Nanobody variants against the rRNA methyltransferase TlyA

The target was the 16S/23S rRNA (cytidine-2'-O)-methyltransferase TlyA from Alphaproteobacteria: MAAAKLKIRLDELLVERGLAESRNQAKSFILAGNVFSNENRLEKVGKIVDYDVPLVIKGKDHVWVSRGGVKIDYAISYFGFDIGERVCLDLGASTGGFTHVLIERGAKKVYAVDVGYGQLDWKIRNSAEVIVLERTNARFLTSTEIPEPISFLCCDASFISLTKILPNSMGLVDSGGILLALVKPQFELDKKLVGKNGIIKDSSKHQLVCEKIYDWLDSFPNWSPIGIIESPIKGAKGNTEFFIAASKL

The starting binder was a nanobody, numbered sequentially along its chain: QVQLVESGGGLVQAGGSLRLSCAASGSDPVIFTMGWYRQAPGKQRELVAAITFNGYTNYADSVKGRFTISRGNAKNTVYLQMNSLSVEDTAVYYCAAARAFRRFRLARGDFPVYWGQGTQVTVSS

Backbone model:
């Protein structure tokens, strides 16, 4: 089968891959000389590139393919989880920040699930440990897509409550398995409680959401919440985010 | 930013009781755990007791059965009831608050904490 190569602006692609949080940030990276394809510096903001072109940002304050890696690496360290030799499921993989951390921490296998297409960093996509499940709705995962038990489940989903996206995937987790999910209060509250710019600064609303998700997890007879921690960095729009951890009994 | 204000310290005879209180004010970080640490002269600061937002408590072995931590009716207020005090309890007691918790363990080394100024507790023999 012959396939035409898709083309896209460089600044747009950086945002789609999660290498930049906005087109303004993407432009800043490009103009600062920090964007590379292999050894070649890409210096033009509007340069048209192949959709699957290799891209890396050099000079970042972290080594991960996206800032998502900073978030989960902190949380894994905080809770003291051992990733070694686990079969992992990454919901909302996007550019692969979570998946990248799991690989570097010794995961045996990572199922990288995303509803989108083409966002996963090329190096992560081609890692021997990674099974890519693009154009796949995590809400409806079954053993058809994931034909083996999972021992570490993580989630960085947007525009959907954890209570909607997690239950089927939680069913794929073996006894002794771990859940580590990003709680995004702006996606858990009724729309009228989220300010007009989509940013929640009210700590009482943050606490309400965290307590709701904690109680929801605790309501499963085979799951036991471990704890909650505030994420070390804000989300893309400056929203405060939290990790919640639980173990399957 | 969060400010922690302690009260209730003082001088007490051995066998006596004190109740420490701490209130957190400020707006930005969510507080999941509050608690008390103490530092005796020449010693490292050590955990005394902690309580999570949902009521789980944890105590240092040296104070179990004598000290009780509780949450106040006001949000982000905690109390430490200290009974059967001995000279070994003499220390500066610090209120602490954190944006994290672990069920069944205090997260000491990875605990992003706010600290109060401390309140002196002196137990005379």
């Amino acid at each position: 089968m012959a396939a035409a190569k898709l083309k896209i602006r460089l600044d747009e692609l950086l945002v789609e891959r999660g290498l930049a949080e906005s087109r303004n940030q993407a432009k800043s990276f490009i103009l600062a000389g920090n964007v590379f394809s292999n050894e070649n510096r890409l210096e033009k903001v509007g340069k048209i590139v192949d959709y699957d072109v290799p891209l890396v940002i050099k000079g970042k304050d972290h080594v991960w393919v996206s800032r998502g890696g900073v978030k989960i690496d902190y949380a894994i360290s905080y809770f003291g989880f051992d990733i070694g030799e686990r079969v992992c499921l990454d919901l909302g993989a996007s550019t692969g920040g979570f998946t990248h951390v799991l690989i570097e921490r010794g995961a045996k296998k990572v199922y990288a699930v995303d509803v989108g297409y083409g966002q996963l960093d090329w190096k992560i996509r081609n890692s021997a440990e990674v099974i890519v499940l693009e154009r796949t709705n995590a809400r409806f995962l079954t053993s058809t897509e994931i034909p083996e038990p999972i021992s570490f489940l993580c989630c960085d989903a947007s525009f959907i409550s954890l209570t909607k996206i997690l239950p089927n995937s939680m069913g794929l987790v073996d006894s002794g398995g771990i859940l580590l999910a990003l709680v995004k209060p702006q996606f858990e509250l009724d729309k009228k409680l989220v300010g007009k710019n989509g940013i929640i600064k009210d700590s009482s609303k943050h606490q309400l959401v965290c307590e709701k998700i904690y109680d929801w997890l605790d309501s499963f007879p085979n799951w036991s919440p471990i704890g909650i921690i505030e994420s070390p960095i804000k989300g893309a729009k400056g929203n405060t985010e939290f990790f919640i951890a639980a173990s399957k009994l | 930013q969060v400010q922690l204000v302690e009260s209730g310290g003082g001088l007490v005879q051995a066998g006596g009781s004190l109740r420490l209180s701490c209130a957190a004010s400020g707006s930005d970080p969510v507080i999941f755990t509050m608690g008390w640490y103490r530092q005796a002269p020449g010693k490292q600061r050590e955990l005394v007791a902690a309580i999570t937002f949902n009521g789980y408590t944890n105590y240092a072995d040296s104070v179990k059965g004598r000290f009780t931590i509780s949450r106040g009716n006001a949000k982000n207020t905690v109390y430490l009831q200290m009974n059967s005090l001995s000279v070994e309890d003499t220390a500066v007691y610090y209120c602490a608050a954190a944006r994290a918790f672990r069920r069944f363990r205090l997260a000491r080394g990875d605990f992003p904490v706010y600290w109060g100024q401390g309140t002196q507790v002196t137990v005379s023999s």

All structures and binding changes were computed rather than measured, with each outcome reflecting how a structure prediction model rated that variant's interface.

Trial 1 changed N to P at position 54, in the binder's CDR2, and scored below the starting design, which remained the baseline. Proline removes a backbone hydrogen bond donor and restricts loop shape, but neither version was placed reliably on the target, so contacts could not explain the result.

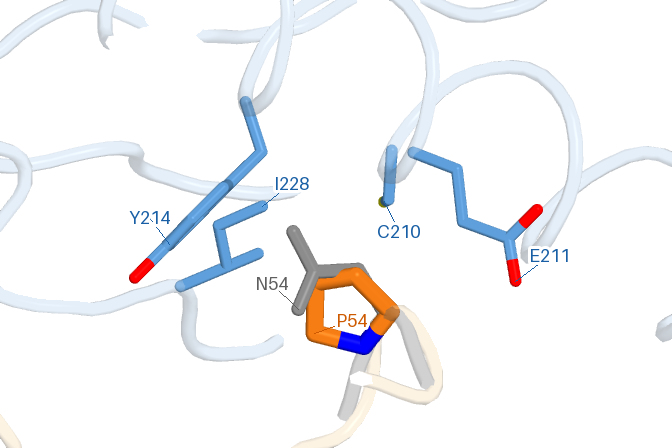
N to P at position 54, with the old binder laid onto the new pose, the old side chain in gray, the new one in orange and target C210, E211, Y214 and I228 in blue. The close-ups each come from a single predicted structure, whose polar contacts are dashed; some don't hold up in repeat predictions, and the text doesn't count them.

Trial 2 combined V to H at position 30 in CDR1 with F to R at position 53 in CDR2, and was predicted to weaken binding. Both edits replaced a hydrophobic side chain with a polar or charged one. The binding mode remained uncertain, and their effects could not be separated.

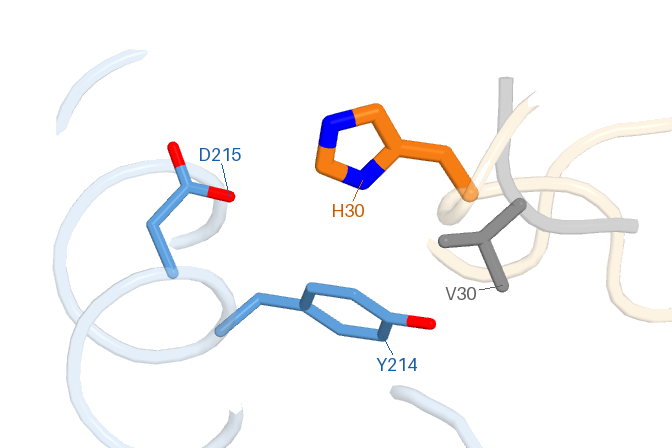
V to H at position 30 near target Y214 and D215, with the old binder overlaid on the new pose.

In trial 3, R to V at position 103 in CDR3 was predicted to diminish binding. A long, positive side chain became short and branched, with no dependable pose to show why this mattered.

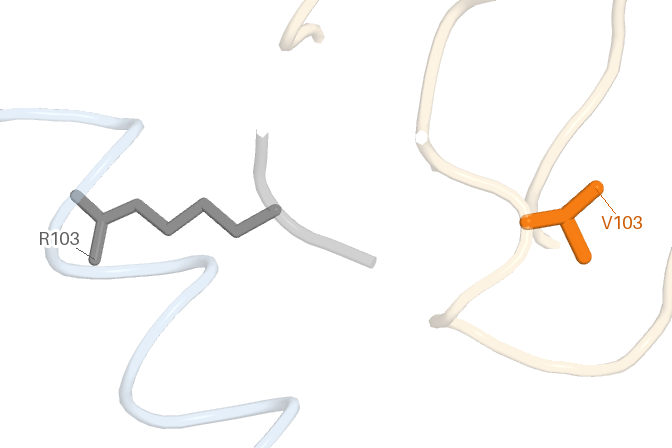
R to V at position 103, with the old binder overlaid on the new pose and no target residue close enough to draw.

Trial 4 tested R to P at position 103, which also scored below the baseline. The binder's placement was again too uncertain to interpret.

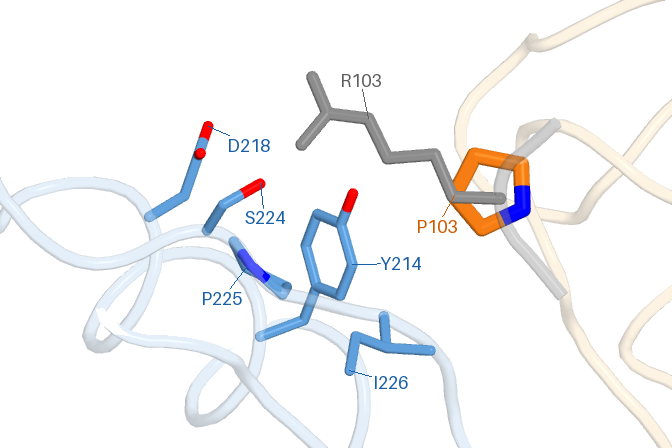
R to P at position 103, with target Y214, D218, S224, P225 and I226.

The trial 5 variant, I to Y at position 31 in CDR1, was expected to be a weaker binder. The larger aromatic side chain did not settle the nanobody into a defined position.

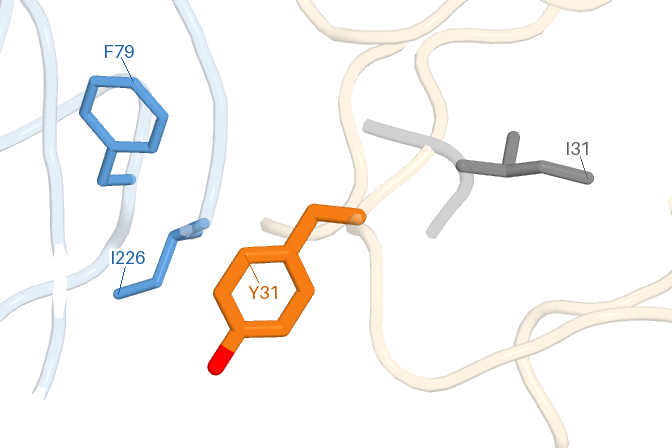
I to Y at position 31 near target F79 and I226, with the old binder superimposed on the new pose.

Trial 6 changed V to L at position 30 and scored below the baseline. This edit kept the hydrophobic character and added only one carbon, and there were no trustworthy contacts to account for its cost.

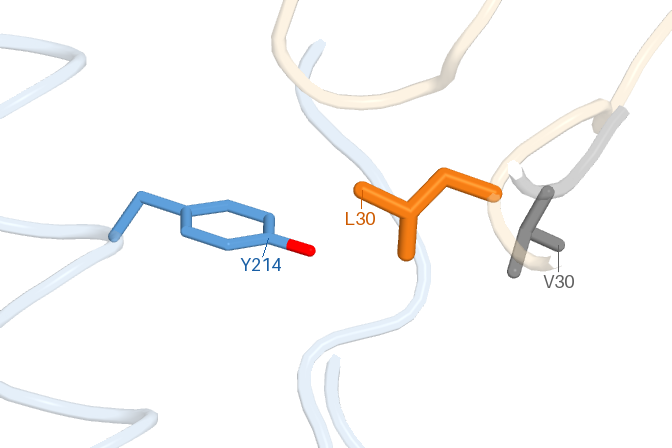
V to L at position 30 near target Y214, with the old binder superimposed on the new pose.

Trial 7 paired F to W at position 32 with N to I at position 54, and was predicted to weaken binding. The pose stayed unresolved, and the loss could not be assigned to either the larger ring or the removal of the amide.

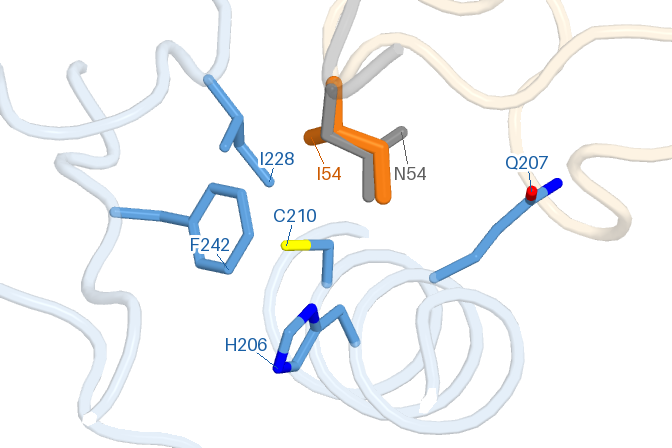
N to I at position 54 near target H206, Q207, C210, I228 and F242, with the old binder laid onto the new pose.

In trial 8, R to T at position 103 scored below the baseline, again without a reliable placement. Valine, proline and threonine had all fallen short, suggesting that arginine's length or charge was useful here.

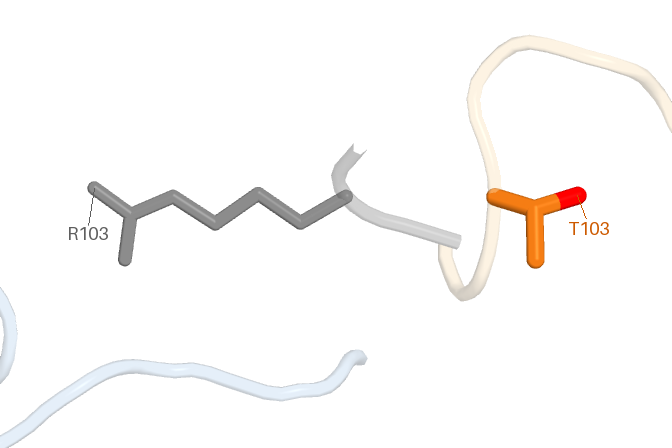
R to T at position 103, with the old binder laid onto the new pose and no target residue within drawing range.

Trial 9 changed R to L at position 99 in CDR3 and was predicted to strengthen binding. The binder now adopted a credible pose, in which its L99 grazed target I228, I229 and E230. Such light contact suggested that removing the long, charged arginine mattered more than any packing by leucine. This variant became the baseline.

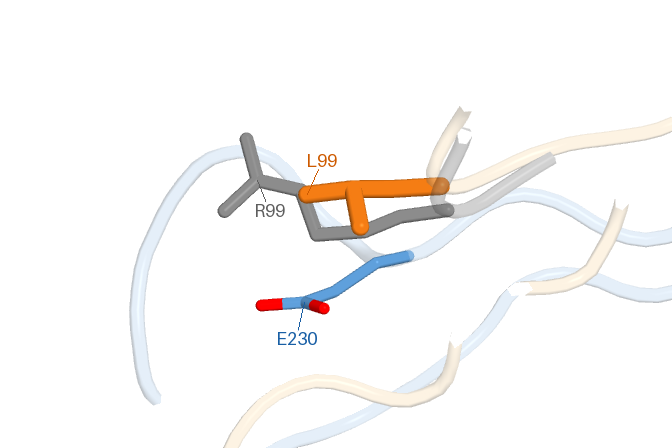
R to L at position 99, with target E230.

Trial 10, P to S at position 29 in CDR1, scored far above the baseline. The proline had only brushed target E230, whereas serine formed a hydrogen bond with it. Serine has hydroxyl and backbone donors to offer a carboxylate, and proline has neither, which plausibly explained the gain, perhaps together with a less constrained loop. Binder V30 lost its contact with target S203. The edit was carried forward.

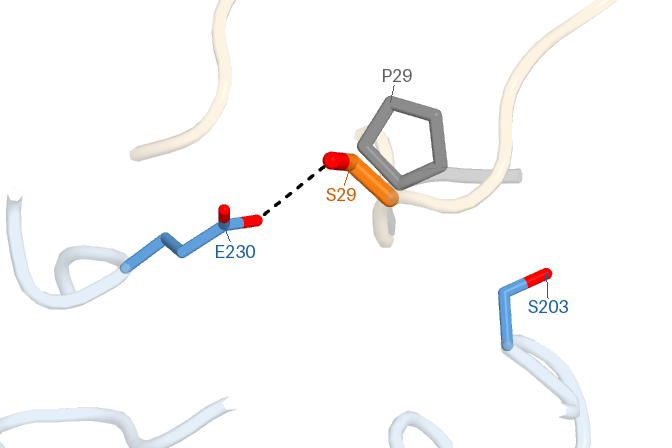
P to S at position 29, with target S203 and E230.

In trial 11, R to D at position 102 in CDR3 was predicted to boost binding. Arginine had rested against target Y78 and F79 and hydrogen-bonded to the Y78 backbone. Aspartate kept the packing but lost that bond. Elsewhere, binder R103 gained a hydrogen bond to the backbone of target P225, binder F104 settled against target I226, and binder V30 regained target S203. The shorter side chain may have let CDR3 sit better along the target strand. The edit joined the baseline.

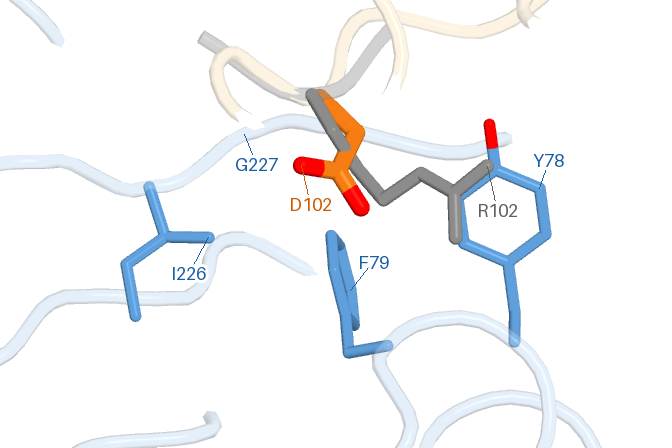
R to D at position 102, with target Y78, F79, I226 and G227.

Trial 12 changed P to Y at position 112 in CDR3 and scored about level with the baseline. Neither residue made persistent contact with the target. Binder F101 gained packing against target I228, while binder A100 lost it with target Y78 and I229, as did binder D102 with target F79. These shifts may have offset one another, and the edit was not kept.

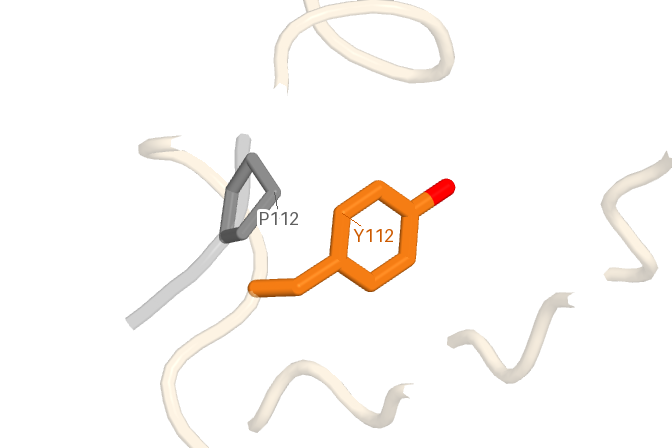
P to Y at position 112, with no target residue near enough to show.

In trial 13, D to N at position 102 left predicted binding essentially unchanged. Asparagine lay against target Y78 and F79 just as aspartate had. The benefit in trial 11 therefore probably came from removing arginine's bulk or positive charge, with no need for a negative charge. The baseline retained D102.

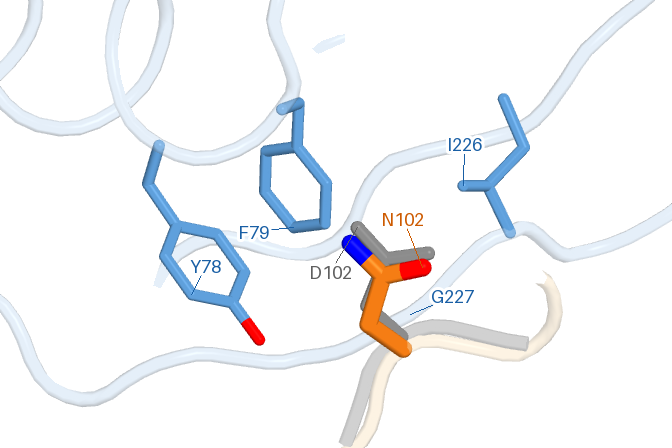
D to N at position 102, with target Y78, F79, I226 and G227.

The trial 14 variant, D to S at position 28 in CDR1, was expected to bind about as well as the baseline. Both side chains made only glancing contact with target S203, consistent with a peripheral position where charge mattered little. The edit was not adopted.

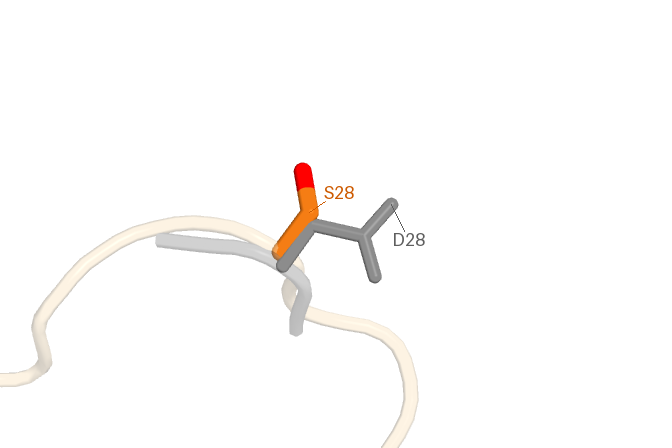
D to S at position 28, with no target residue close enough to draw.

Trial 15 combined F to D at position 32 with F to A at position 53 and scored far below the baseline. Binder F32 had nestled against target C210, I228 and F242, and binder F53 against target Q207, C210, E211, Y214 and I228. Without these rings, the binder could no longer be placed reliably. They probably anchored it on a largely hydrophobic patch that a carboxylate would suit poorly and alanine could not cover, although the share of each edit was unknown. Both phenylalanines were retained.

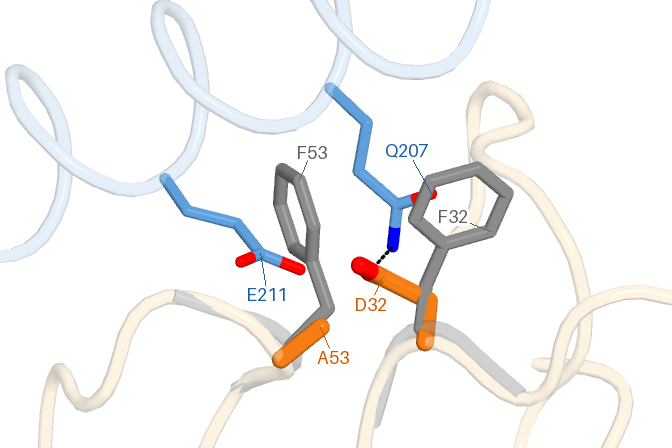
F to D at position 32 and F to A at position 53 near target Q207 and E211, with the old binder overlaid on the new pose.

Trial 16 paired P to Y at position 112 with V to D at position 113, and was predicted to strengthen binding. Neither position had previously held a lasting contact. Binder D113 now formed a salt bridge with target K27 and a hydrogen bond from its backbone to target R23, despite lying near the like charge of target D11. Binder Y112 only skimmed target R9, while the backbone of binder D110 hydrogen-bonded to that arginine and binder Y114 leaned on target R23.

As in trial 12, binder F101 gained packing with target I228, and binder A100 and D102 lost it with target I229 and F79, respectively. Binder R105 also stopped packing against target Y78. Because Y112 alone had been neutral, the gain probably depended on D113, though cooperation between the two could not be excluded. Both edits were kept.

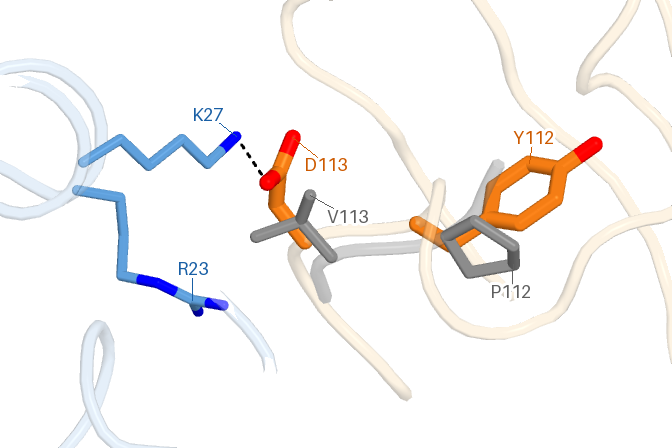
V to D at position 113 and P to Y at position 112 near target R23 and K27, with the old binder overlaid on the new pose.

The best design overall came from trial 16 and differed from the start by S29, L99, D102, Y112 and D113. It scored far above the starting design and had a confidently predicted interface.

Its sequence was: QVQLVESGGGLVQAGGSLRLSCAASGSDSVIFTMGWYRQAPGKQRELVAAITFNGYTNYADSVKGRFTISRGNAKNTVYLQMNSLSVEDTAVYYCAAALAFDRFRLARGDFYDYWGQGTQVTVSS

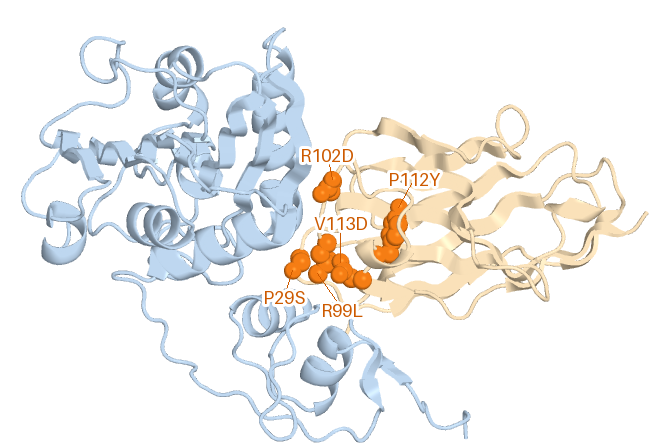
The whole final complex, with the target in pale blue, the binder in pale orange and the side chains that differ from the start as orange spheres.

Taken together, the predictions favored a binder that covered the target surface around C210, Y214, I228 and F242 with aromatic and hydrophobic side chains. Binder F32 and F53 appeared central, supported by V30, Y56 and F101. In CDR3, F101 and R103 paired backbone to backbone with target strand residues I228 and I226, respectively. Binder R103 also hydrogen-bonded to target S224, F104 lay against target I226, and R105 bonded to the backbone of target Y78. Around this core, the predictions favored a small hydrogen bond donor at binder position 29 facing target E230, leucine over arginine at 99, aspartate or asparagine at 102, and, alongside Y112, an acidic residue at 113 within reach of target K27.

The predictions disfavored proline at binder position 29, arginine at 99 or 102, and the joint removal of the rings at 32 and 53. Leucine at 30, tyrosine at 31, proline at 54, and valine, proline or threonine at 103 were also disfavored, as were the paired edits H30 with R53 and W32 with I54, although these were tested only in a binder whose pose was uncertain.